# Side-chain replacements in a minibinder against TsaE

The target was the tRNA threonylcarbamoyladenosine biosynthesis protein TsaE from Mycobacteriales.

Target sequence: MAQQRRELPTVEDTEALGRELSADLTAGDLVVLDGPLGAGKTALTRGIADGLGVQGRVSSPTFVIARQHRAGAAAGAVPMVHVDAYRLGGDLDELDALDLDTDLQHAVVVVEWGLGVVEHLADRHLRVRLSREPESDVRTAVWEWVE

Starting binder sequence: MRPIPSLEFEDENGNTIVLYYRGKGNPNAVSRLIRKGYELARRRYEEDKSVSFSELLDEYLELLGEDYFEGYDENASDEEAEEIADEIIKKAEQ

Predicted structure:
């Protein structure tokens, strides 16, 4: 699968990319988001959630490590589980207790900070790397399917 | 193994939401703070429905979480963690 790249001048552009990526996602797909704080991982997740037609607000407040989003009423809506692995601090027992492999049977699973931690959960995953240049407000996304 | 603490609720649109939150350290203290955040968000939403309940909940959970983890020592006893939560709850009720 070829690596793709896009500049994201605004948060709305990041959300739009998430909606675009969701068209290729279905239950069983794992999305791994990587990038520094403020690079747009949660905004991309909001876009994915919007495109999947899920219920509930997408956010990542300090205490919350995972949020389950049921599919909405629209035909073809797909449920999503949103995980922030940074807050786990490398605690593999808490990660295992979330039972993400069971969630993957029925949902798209999106993991912020998941690089190096969750890839074993699926035969392939969509890796998205978000970055920001120190001297620019523009974000950049690079993504590819990894097998 | 300790269970992952969770909160299940309905948002302002009737959607069922399940949050899983960090239980490492003292899950009871964290659960009390999560419930306090929910209570504060509910109270404020009843006073002014122009702001989303879900946004209010996220704001309170972030605020209470910052205060808790600023004072938290990962080596703290269960009693010390509960005392930190008590202080934060008392402050939030003023």
């Amino acid at each position: 699968m070829a690596q793709q790249r896009r500049e994201l001048p605004t948060v709305e552009d990041t959300e739009a990319l998430g909606r675009e990526l969701s068209a290729d996602l279905t239950a069983g797909d794992l999305v791994v988001l990587d990038g520094p704080l403020g690079a747009g991982k949660t905004a991309l997740t909001r876009g994915i959630a919007d495109g999947l037609g899920v219920q509930g607000r997408v956010s990542s407040p300090t205490f919350v490590i995972a949020r389950q989003h049921r599919a909405g009423a629209a035909a073809g809506a797909v449920p999503m589980v949103h995980v922030d692995a940074y807050r786990l601090g490398g605690d593999l027992d808490e990660l295992d207790a979330l039972d993400l492999d069971t969630d993957l049977q029925h949902a798209v699973v999106v993991v912020e900070w998941g690089l190096g931690v969750v890839e074993h959960l699926a035969d392939r995953h969509l890796r998205v790397r978000l970055s920001r240049e120190p001297e620019s407000d523009v974000r950049t996304a690079v993504w590819e399917w990894v097998e | 193994m300790r269970p992952i603490p969770s909160l299940e609720f309905e948002d302002e649109n009737g959607n069922t939401i399940v949050l899983y939150y960090r239980g490492k350290g003292n899950p009871n203290a964290v659960s009390r703070l999560i419930r306090k955040g929910y209570e504060l968000a509910r109270r404020r939403y009843e006073e002014d429905k122009s702001v989303s309940f879900s946004e209010l909940l996220d704001e309170y959970l972030e605020l209470l979480g910052e205060d808790y983890f600023e004072g938290y020592d990962e080596n703290a006893s269960d009693e010390e963690a509960e005392e930190i939560a008590d202080e934060i709850i008392k402050k939030a009720e003023q």

All structures and outcomes here were computed rather than measured, with each effect on binding predicted from a model of the interface.

## Trial 1: Asparagine 15 to threonine

Changing the binder's asparagine 15 to threonine was strongly disfavored by the calculation. Asn15, in the binder's second strand, had rested against target Gln55, and after the replacement the binder could not be placed reliably on the target. Threonine branches close to the backbone and lacks asparagine's amide, so it may have been a poor partner for the glutamine, although one modest contact hardly explained so large a loss. The starting design remained the baseline.

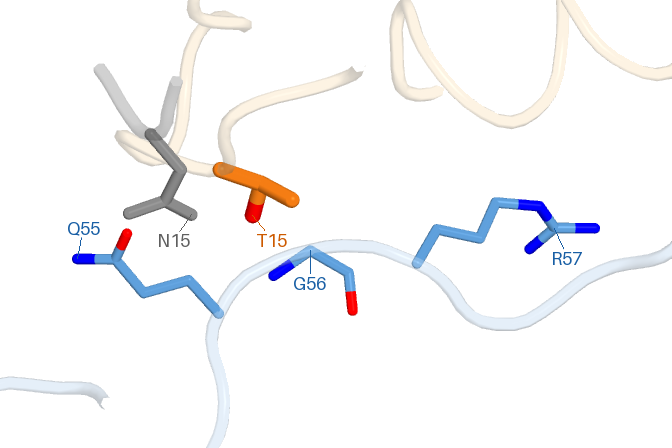
Asparagine 15 to threonine, laid onto the earlier design's pose, with the old side chain in gray, the new one in orange, and target Gln55, Gly56 and Arg57 in blue. These views use one predicted model apiece and draw its polar contacts as dashes; the discussion ignores those that don't recur across predictions.

## Trial 2: Arginine 22 to glutamine, aspartate 58 to glutamate

Together, arginine 22 to glutamine and aspartate 58 to glutamate were predicted to be severely damaging. The binder's loop residue Arg22 had made a backbone hydrogen bond with target Phe63. Asp58, on the binder's second helix, had formed salt bridges with target Arg57 and Arg67 and a hydrogen bond to target Ser59.

The variant had no dependable binding mode and was dropped. Glutamate keeps the charge but adds a methylene, which could have pushed the carboxylate out of position among those partners. The loop replacement might equally have contributed.

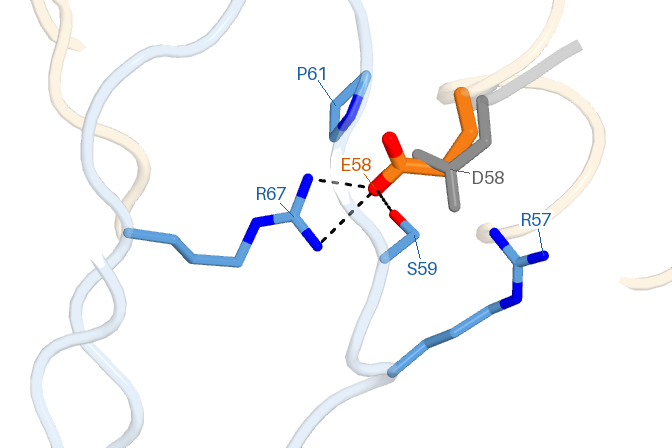
Aspartate 58 to glutamate, with target Arg57, Ser59, Pro61 and Arg67.

## Trial 3: Tyrosine 20 to serine, aspartate 58 to glutamine

A variant combining tyrosine 20 to serine with aspartate 58 to glutamine was predicted to bind far worse than the baseline. In the binder's second strand, Tyr20 had made main-chain hydrogen bonds with target Ile65 and Ala66. It had also lain against target Ala66, Gln68 and Leu98 and hydrogen-bonded to that glutamine.

No trustworthy complex emerged, and neither replacement was kept. Serine could in principle preserve the backbone pairing but could not cover the same surface as a ring, while glutamine removed the negative charge facing the target's arginines. Either loss was a plausible cause.

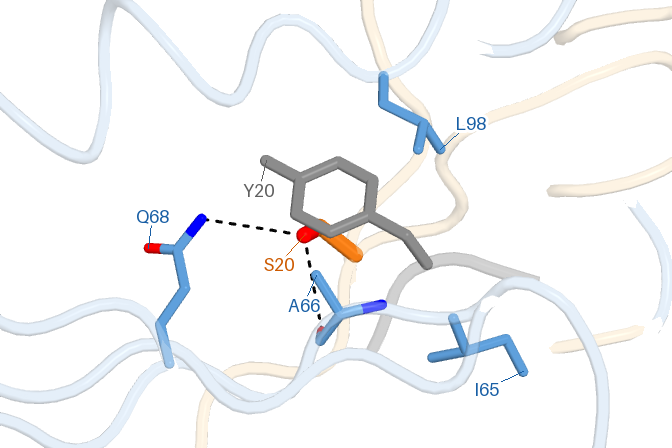
Tyrosine 20 to serine, with target Ile65, Ala66, Gln68 and Leu98.

## Trial 4: Glycine 23 to asparagine, leucine 61 to tryptophan

The pairing of glycine 23 to asparagine with leucine 61 to tryptophan was computed to be unfavorable. Binder Gly23, in the loop after the second strand, had hydrogen-bonded through its backbone to target Glu94. Binder Leu61, on the second helix, had only grazed target Pro61, Phe63 and Val64.

The variant's position on the target was uncertain. The indole may have been too bulky for the available space, or the loop may have depended on glycine's conformational freedom. The baseline was unchanged.

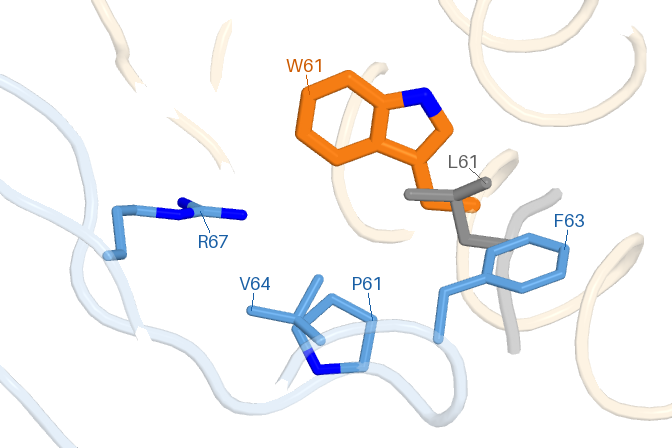
Leucine 61 to tryptophan, with target Pro61, Phe63, Val64 and Arg67.

## Trial 5: Valine 18 to histidine, tyrosine 20 to isoleucine

Changing valine 18 to histidine and tyrosine 20 to isoleucine was predicted to be highly deleterious. Both binder residues had paired with a target strand, Val18 with target Gln68 and Tyr20 with target Ile65 and Ala66. The variant gave no convincing docked arrangement and was set aside.

Although these were backbone bonds, side chains help determine whether a strand presents its backbone well. Histidine favors a strand less than valine does, and isoleucine lacks tyrosine's reach and flat face, but the two effects could not be separated.

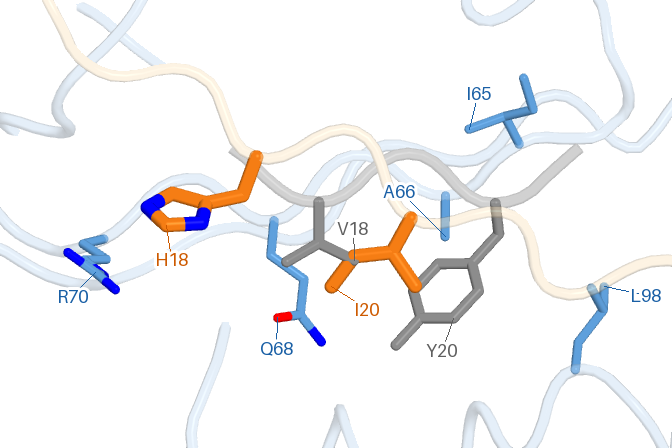
Tyrosine 20 to isoleucine and valine 18 to histidine, with target Ile65, Ala66, Gln68, Arg70 and Leu98.

## Trial 6: Valine 30 to glutamine

The single replacement of valine 30 to glutamine was predicted to be beneficial and became the new baseline. This position, on the binder's first helix, leaned on target Phe63 both before and after. Glutamine's methylenes and planar amide can lie against an aromatic ring, and its greater reach may have suited this one.

Contacts also shifted elsewhere. Binder Arg22 came up against target Glu94, and binder Leu61 against target Pro61, while target Phe63 lost its contact with binder Tyr21 and its backbone bond with binder Arg22. The gain may therefore have reflected a wider resettling of the interface.

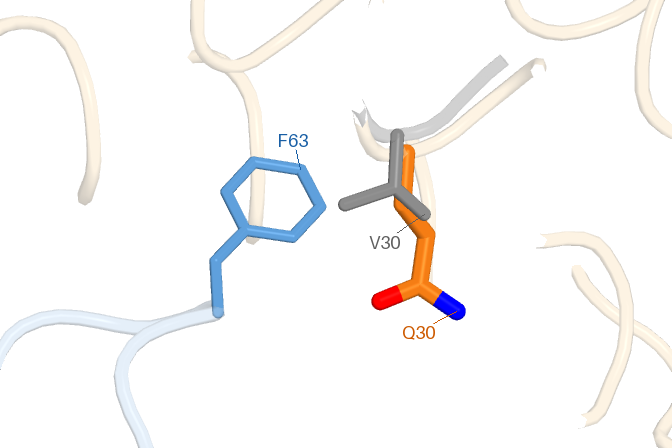
Valine 30 to glutamine, with target Phe63.

## Trial 7: Aspartate 58 to glutamine

Made alone on the new baseline, aspartate 58 to glutamine was computed to be very unfavorable and was rejected. The binder's carboxylate had engaged target Arg57, Arg67 and Ser59, and without it the model settled on no reliable complex. A longer, neutral amide can form hydrogen bonds but cannot balance two neighboring positive charges. The result suggested that this replacement could have sufficed for the loss in trial 3, leaving the cost of serine at binder position 20 unknown.

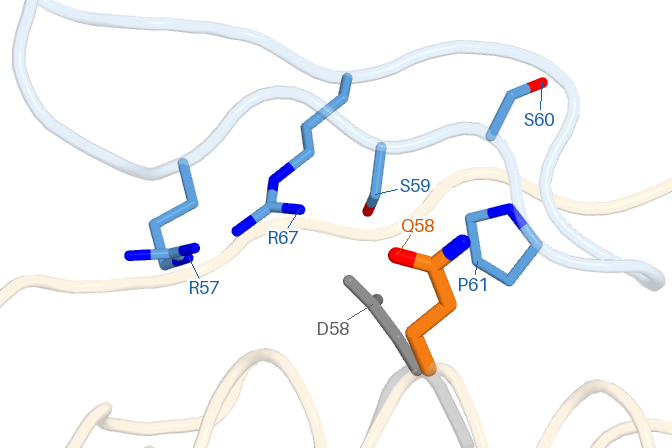
Aspartate 58 to glutamine, with target Arg57, Ser59, Ser60, Pro61 and Arg67.

## Trial 8: Leucine 33 to isoleucine

With leucine 33 to isoleucine, the binder was predicted to bind worse, so leucine stayed. Either side chain reached target Phe63 from the binder's first helix, and the only contact lost was a salt bridge elsewhere, between binder Lys24 and target Asp93. Moving the branch nearer the backbone may have disturbed the helix or its fit against the ring, but the contacts did not establish a cause.

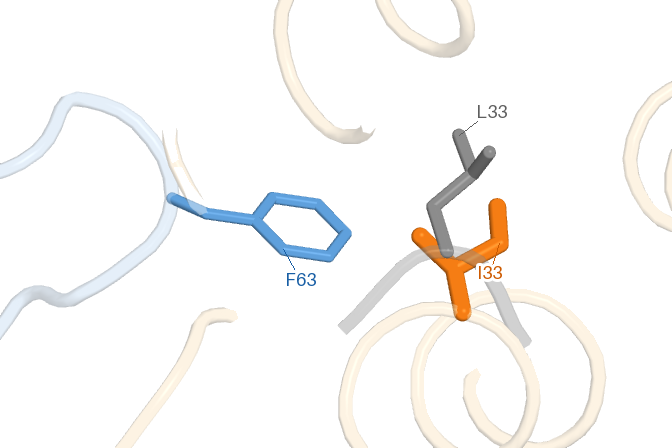
Leucine 33 to isoleucine, with target Phe63.

## Trial 9: Proline 3 to arginine, leucine 64 to phenylalanine

Proline 3 to arginine, made with leucine 64 to phenylalanine, was favored by the calculation, and both entered the baseline. In the binder's N-terminal loop, Pro3 had simply sat against target Ala97. Arg3 kept that contact and added a main-chain hydrogen bond with the same residue. Binder position 64, on the second helix, only brushed target Phe63 with either side chain.

Replacing proline frees the backbone and restores an amide hydrogen, which made the new bond an attractive explanation, though neither replacement was tested alone. The salt bridge from binder Lys24 to target Asp93 disappeared here too, suggesting that it was dispensable.

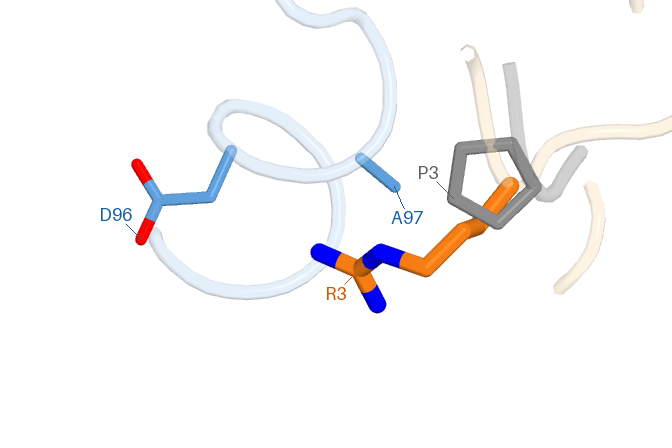
Proline 3 to arginine, with target Asp96 and Ala97.

## Trial 10: Arginine 3 to methionine, glutamate 66 to arginine

The combination of arginine 3 to methionine and glutamate 66 to arginine was predicted to be roughly neutral and was not carried forward. Binder Met3 retained the backbone bond with target Ala97 but no longer nestled against it. Position 66, on the binder's second helix, stayed at the fringe of target Thr62 despite the charge reversal. This fitted the idea that the backbone mattered more than the side chain at position 3, although opposing effects could have cancelled.

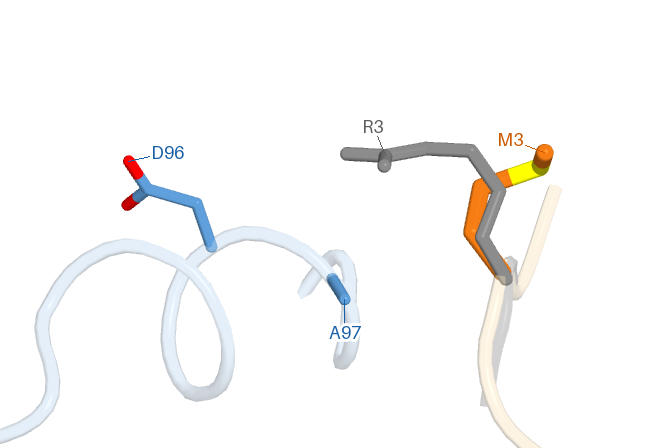
Arginine 3 to methionine, with target Asp96 and Ala97.

## Trial 11: Valine 18 to arginine, leucine 61 to valine

Valine 18 to arginine and leucine 61 to valine were together heavily disfavored by the calculation. In the baseline, binder Val18 had paired with the backbone of target Gln68, and binder Leu61 had pressed against target Pro61. The variant could not be docked with any certainty and was discarded. A long, charged side chain may have unsettled the strand near the target's arginines, while valine, shorter than leucine and less suited to a helix, may have fallen short of the proline.

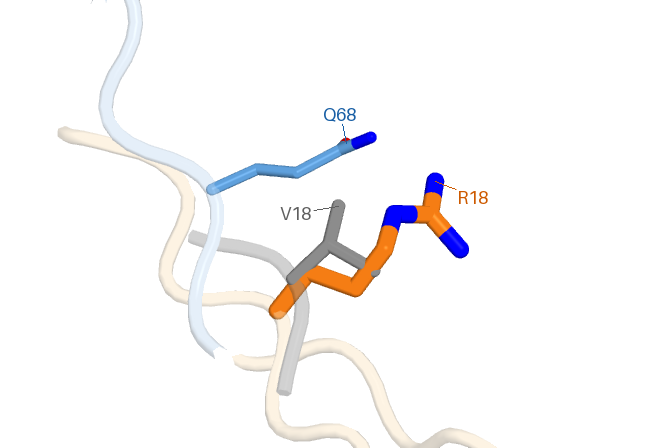
Valine 18 to arginine, with target Gln68.

## Trial 12: Phenylalanine 69 to aspartate

Changing phenylalanine 69 to aspartate was predicted to be damaging, and the baseline stood. From the binder's second helix, Phe69 had contacted target Thr62, Phe63 and Arg87, whereas Asp69 merely skimmed the threonine. No salt bridge formed with the arginine. The site appeared to reward a broad nonpolar surface, which a short carboxylate could not supply even with a positive charge nearby.

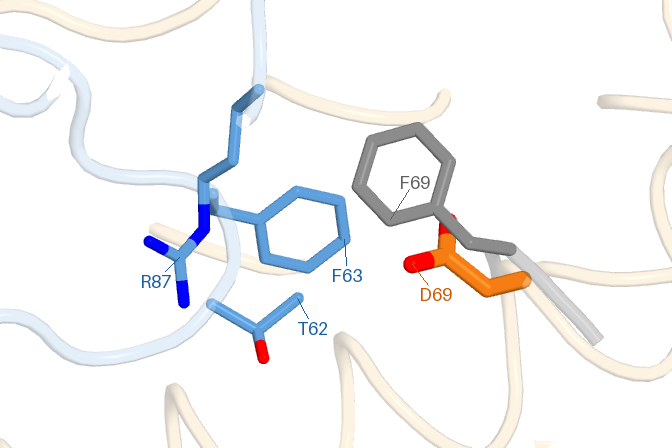
Phenylalanine 69 to aspartate, with target Thr62, Phe63 and Arg87.

## Trial 13: Valine 18 to leucine, glutamate 66 to tyrosine

The variant carrying valine 18 to leucine and glutamate 66 to tyrosine was predicted to bind worse and was not kept. Binder Leu18 preserved the backbone bond with target Gln68 and added packing against it, while binder Tyr66 remained marginal to target Thr62. Binder Ile4 also gained contact with target Ile65, and binder Arg22 a hydrogen bond to the backbone of target Arg87.

These added contacts did not explain the decline. Leucine's weaker preference for a strand was one possibility, consistent with the histidine and arginine variants at position 18, but each of those trials included another replacement, as did this one.

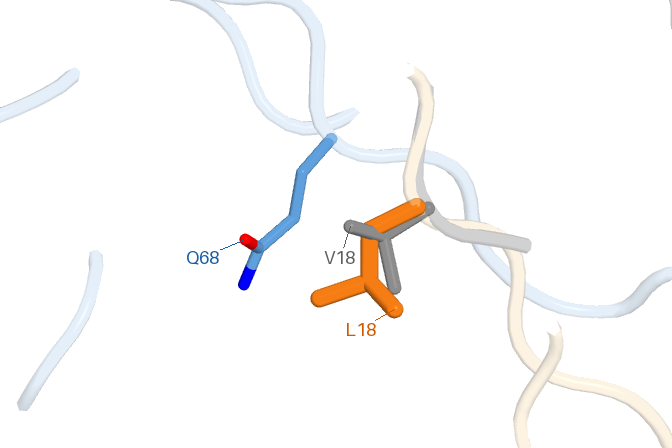
Valine 18 to leucine, with target Gln68.

## Trial 14: Isoleucine 4 to serine, arginine 22 to serine

Isoleucine 4 to serine together with arginine 22 to serine was predicted to be advantageous, and the pair joined the baseline. Binder Ile4 had made nonpolar contacts with target Ala97 and Leu98. Ser4 instead hydrogen-bonded to the backbone of that alanine through both its main chain and its hydroxyl. Binder Arg22 had touched target Ile65 and Glu94 and formed a salt bridge with the latter, whereas Ser22 simply hydrogen-bonded to the glutamate. Binder Leu19 also lost contact with target Arg67.

Both loop positions thus traded bulk for short polar interactions, which may have allowed a closer approach with less side-chain motion to restrain. How the benefit divided between them was unresolved.

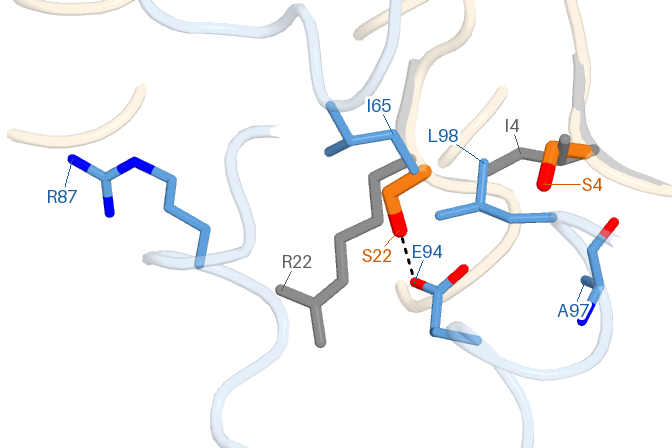
Isoleucine 4 to serine and arginine 22 to serine, with target Ile65, Arg87, Glu94, Ala97 and Leu98.

## Trial 15: Glycine 23 to arginine, phenylalanine 69 to leucine

Combining glycine 23 to arginine with phenylalanine 69 to leucine was computed to be unfavorable, leaving the baseline in place. Binder Arg23 kept the backbone bond to target Glu94 and added a salt bridge with target Asp93. Binder Leu69 still met target Thr62 and Arg87 but no longer reached Phe63. Elsewhere, target Leu98 exchanged packing with binder Arg2 for binder Tyr20, binder Lys24 gained a backbone bond to target Glu94, and binder Glu62 met target Pro61.

Both aspartate and leucine at position 69 had now given up the contact with target Phe63, which pointed to the value of the aromatic ring. A cost from replacing glycine could not be excluded.

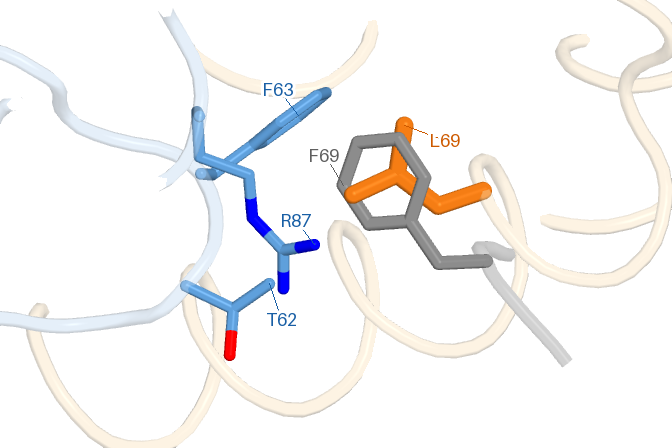
Phenylalanine 69 to leucine, with target Thr62, Phe63 and Arg87.

## The resulting design

The best design came from trial 14 and was predicted to bind far better than the start, with a confidently modelled interface. It carried proline 3 to arginine, isoleucine 4 to serine, arginine 22 to serine, valine 30 to glutamine and leucine 64 to phenylalanine.

Final binder sequence: MRRSPSLEFEDENGNTIVLYYSGKGNPNAQSRLIRKGYELARRRYEEDKSVSFSELLDEYLELFGEDYFEGYDENASDEEAEEIADEIIKKAEQ

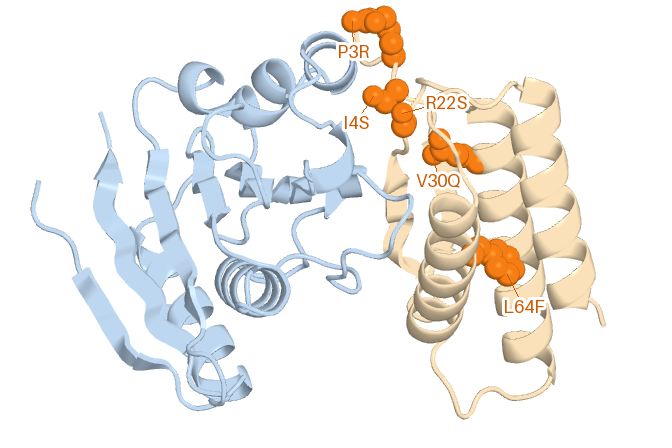
The whole final complex, with the target in pale blue, the binder in pale orange and the side chains that differ from the start as orange spheres.

## What this target wanted from a binder

The predictions favored a binder strand paired with target Ile65, Ala66 and Gln68, retaining asparagine at binder position 15, valine at 18 and tyrosine at 20. Around target Phe63, they favored a largely nonpolar cradle of binder Gln30, Leu33, Ile34, Tyr68 and Phe69, with single replacements supporting the choices at 30, 33 and 69. The clearest polar requirement was binder Asp58, a short acid facing target Arg57, Arg67 and Ser59. Beside it, binder Leu61 covered target Pro61, and the untested binder Glu62 hydrogen-bonded to target Thr62.

Along the target helix bearing Glu94 and Ala97, the favored binder offered available backbone groups at positions 3, 4 and 23 and small hydroxyl side chains at 4 and 22, though this evidence came from paired replacements. Binder Arg2, Arg3 and Lys24 complemented target Asp103, Asp96 and Asp91, respectively.

The predictions argued against a neutral amide at binder position 58, loss of the ring at 69, threonine at 15 and isoleucine at 33. Less directly, they discouraged lengthening binder Asp58, resizing Leu61, or replacing Val18, Tyr20 or Gly23, even where a variant gained contacts.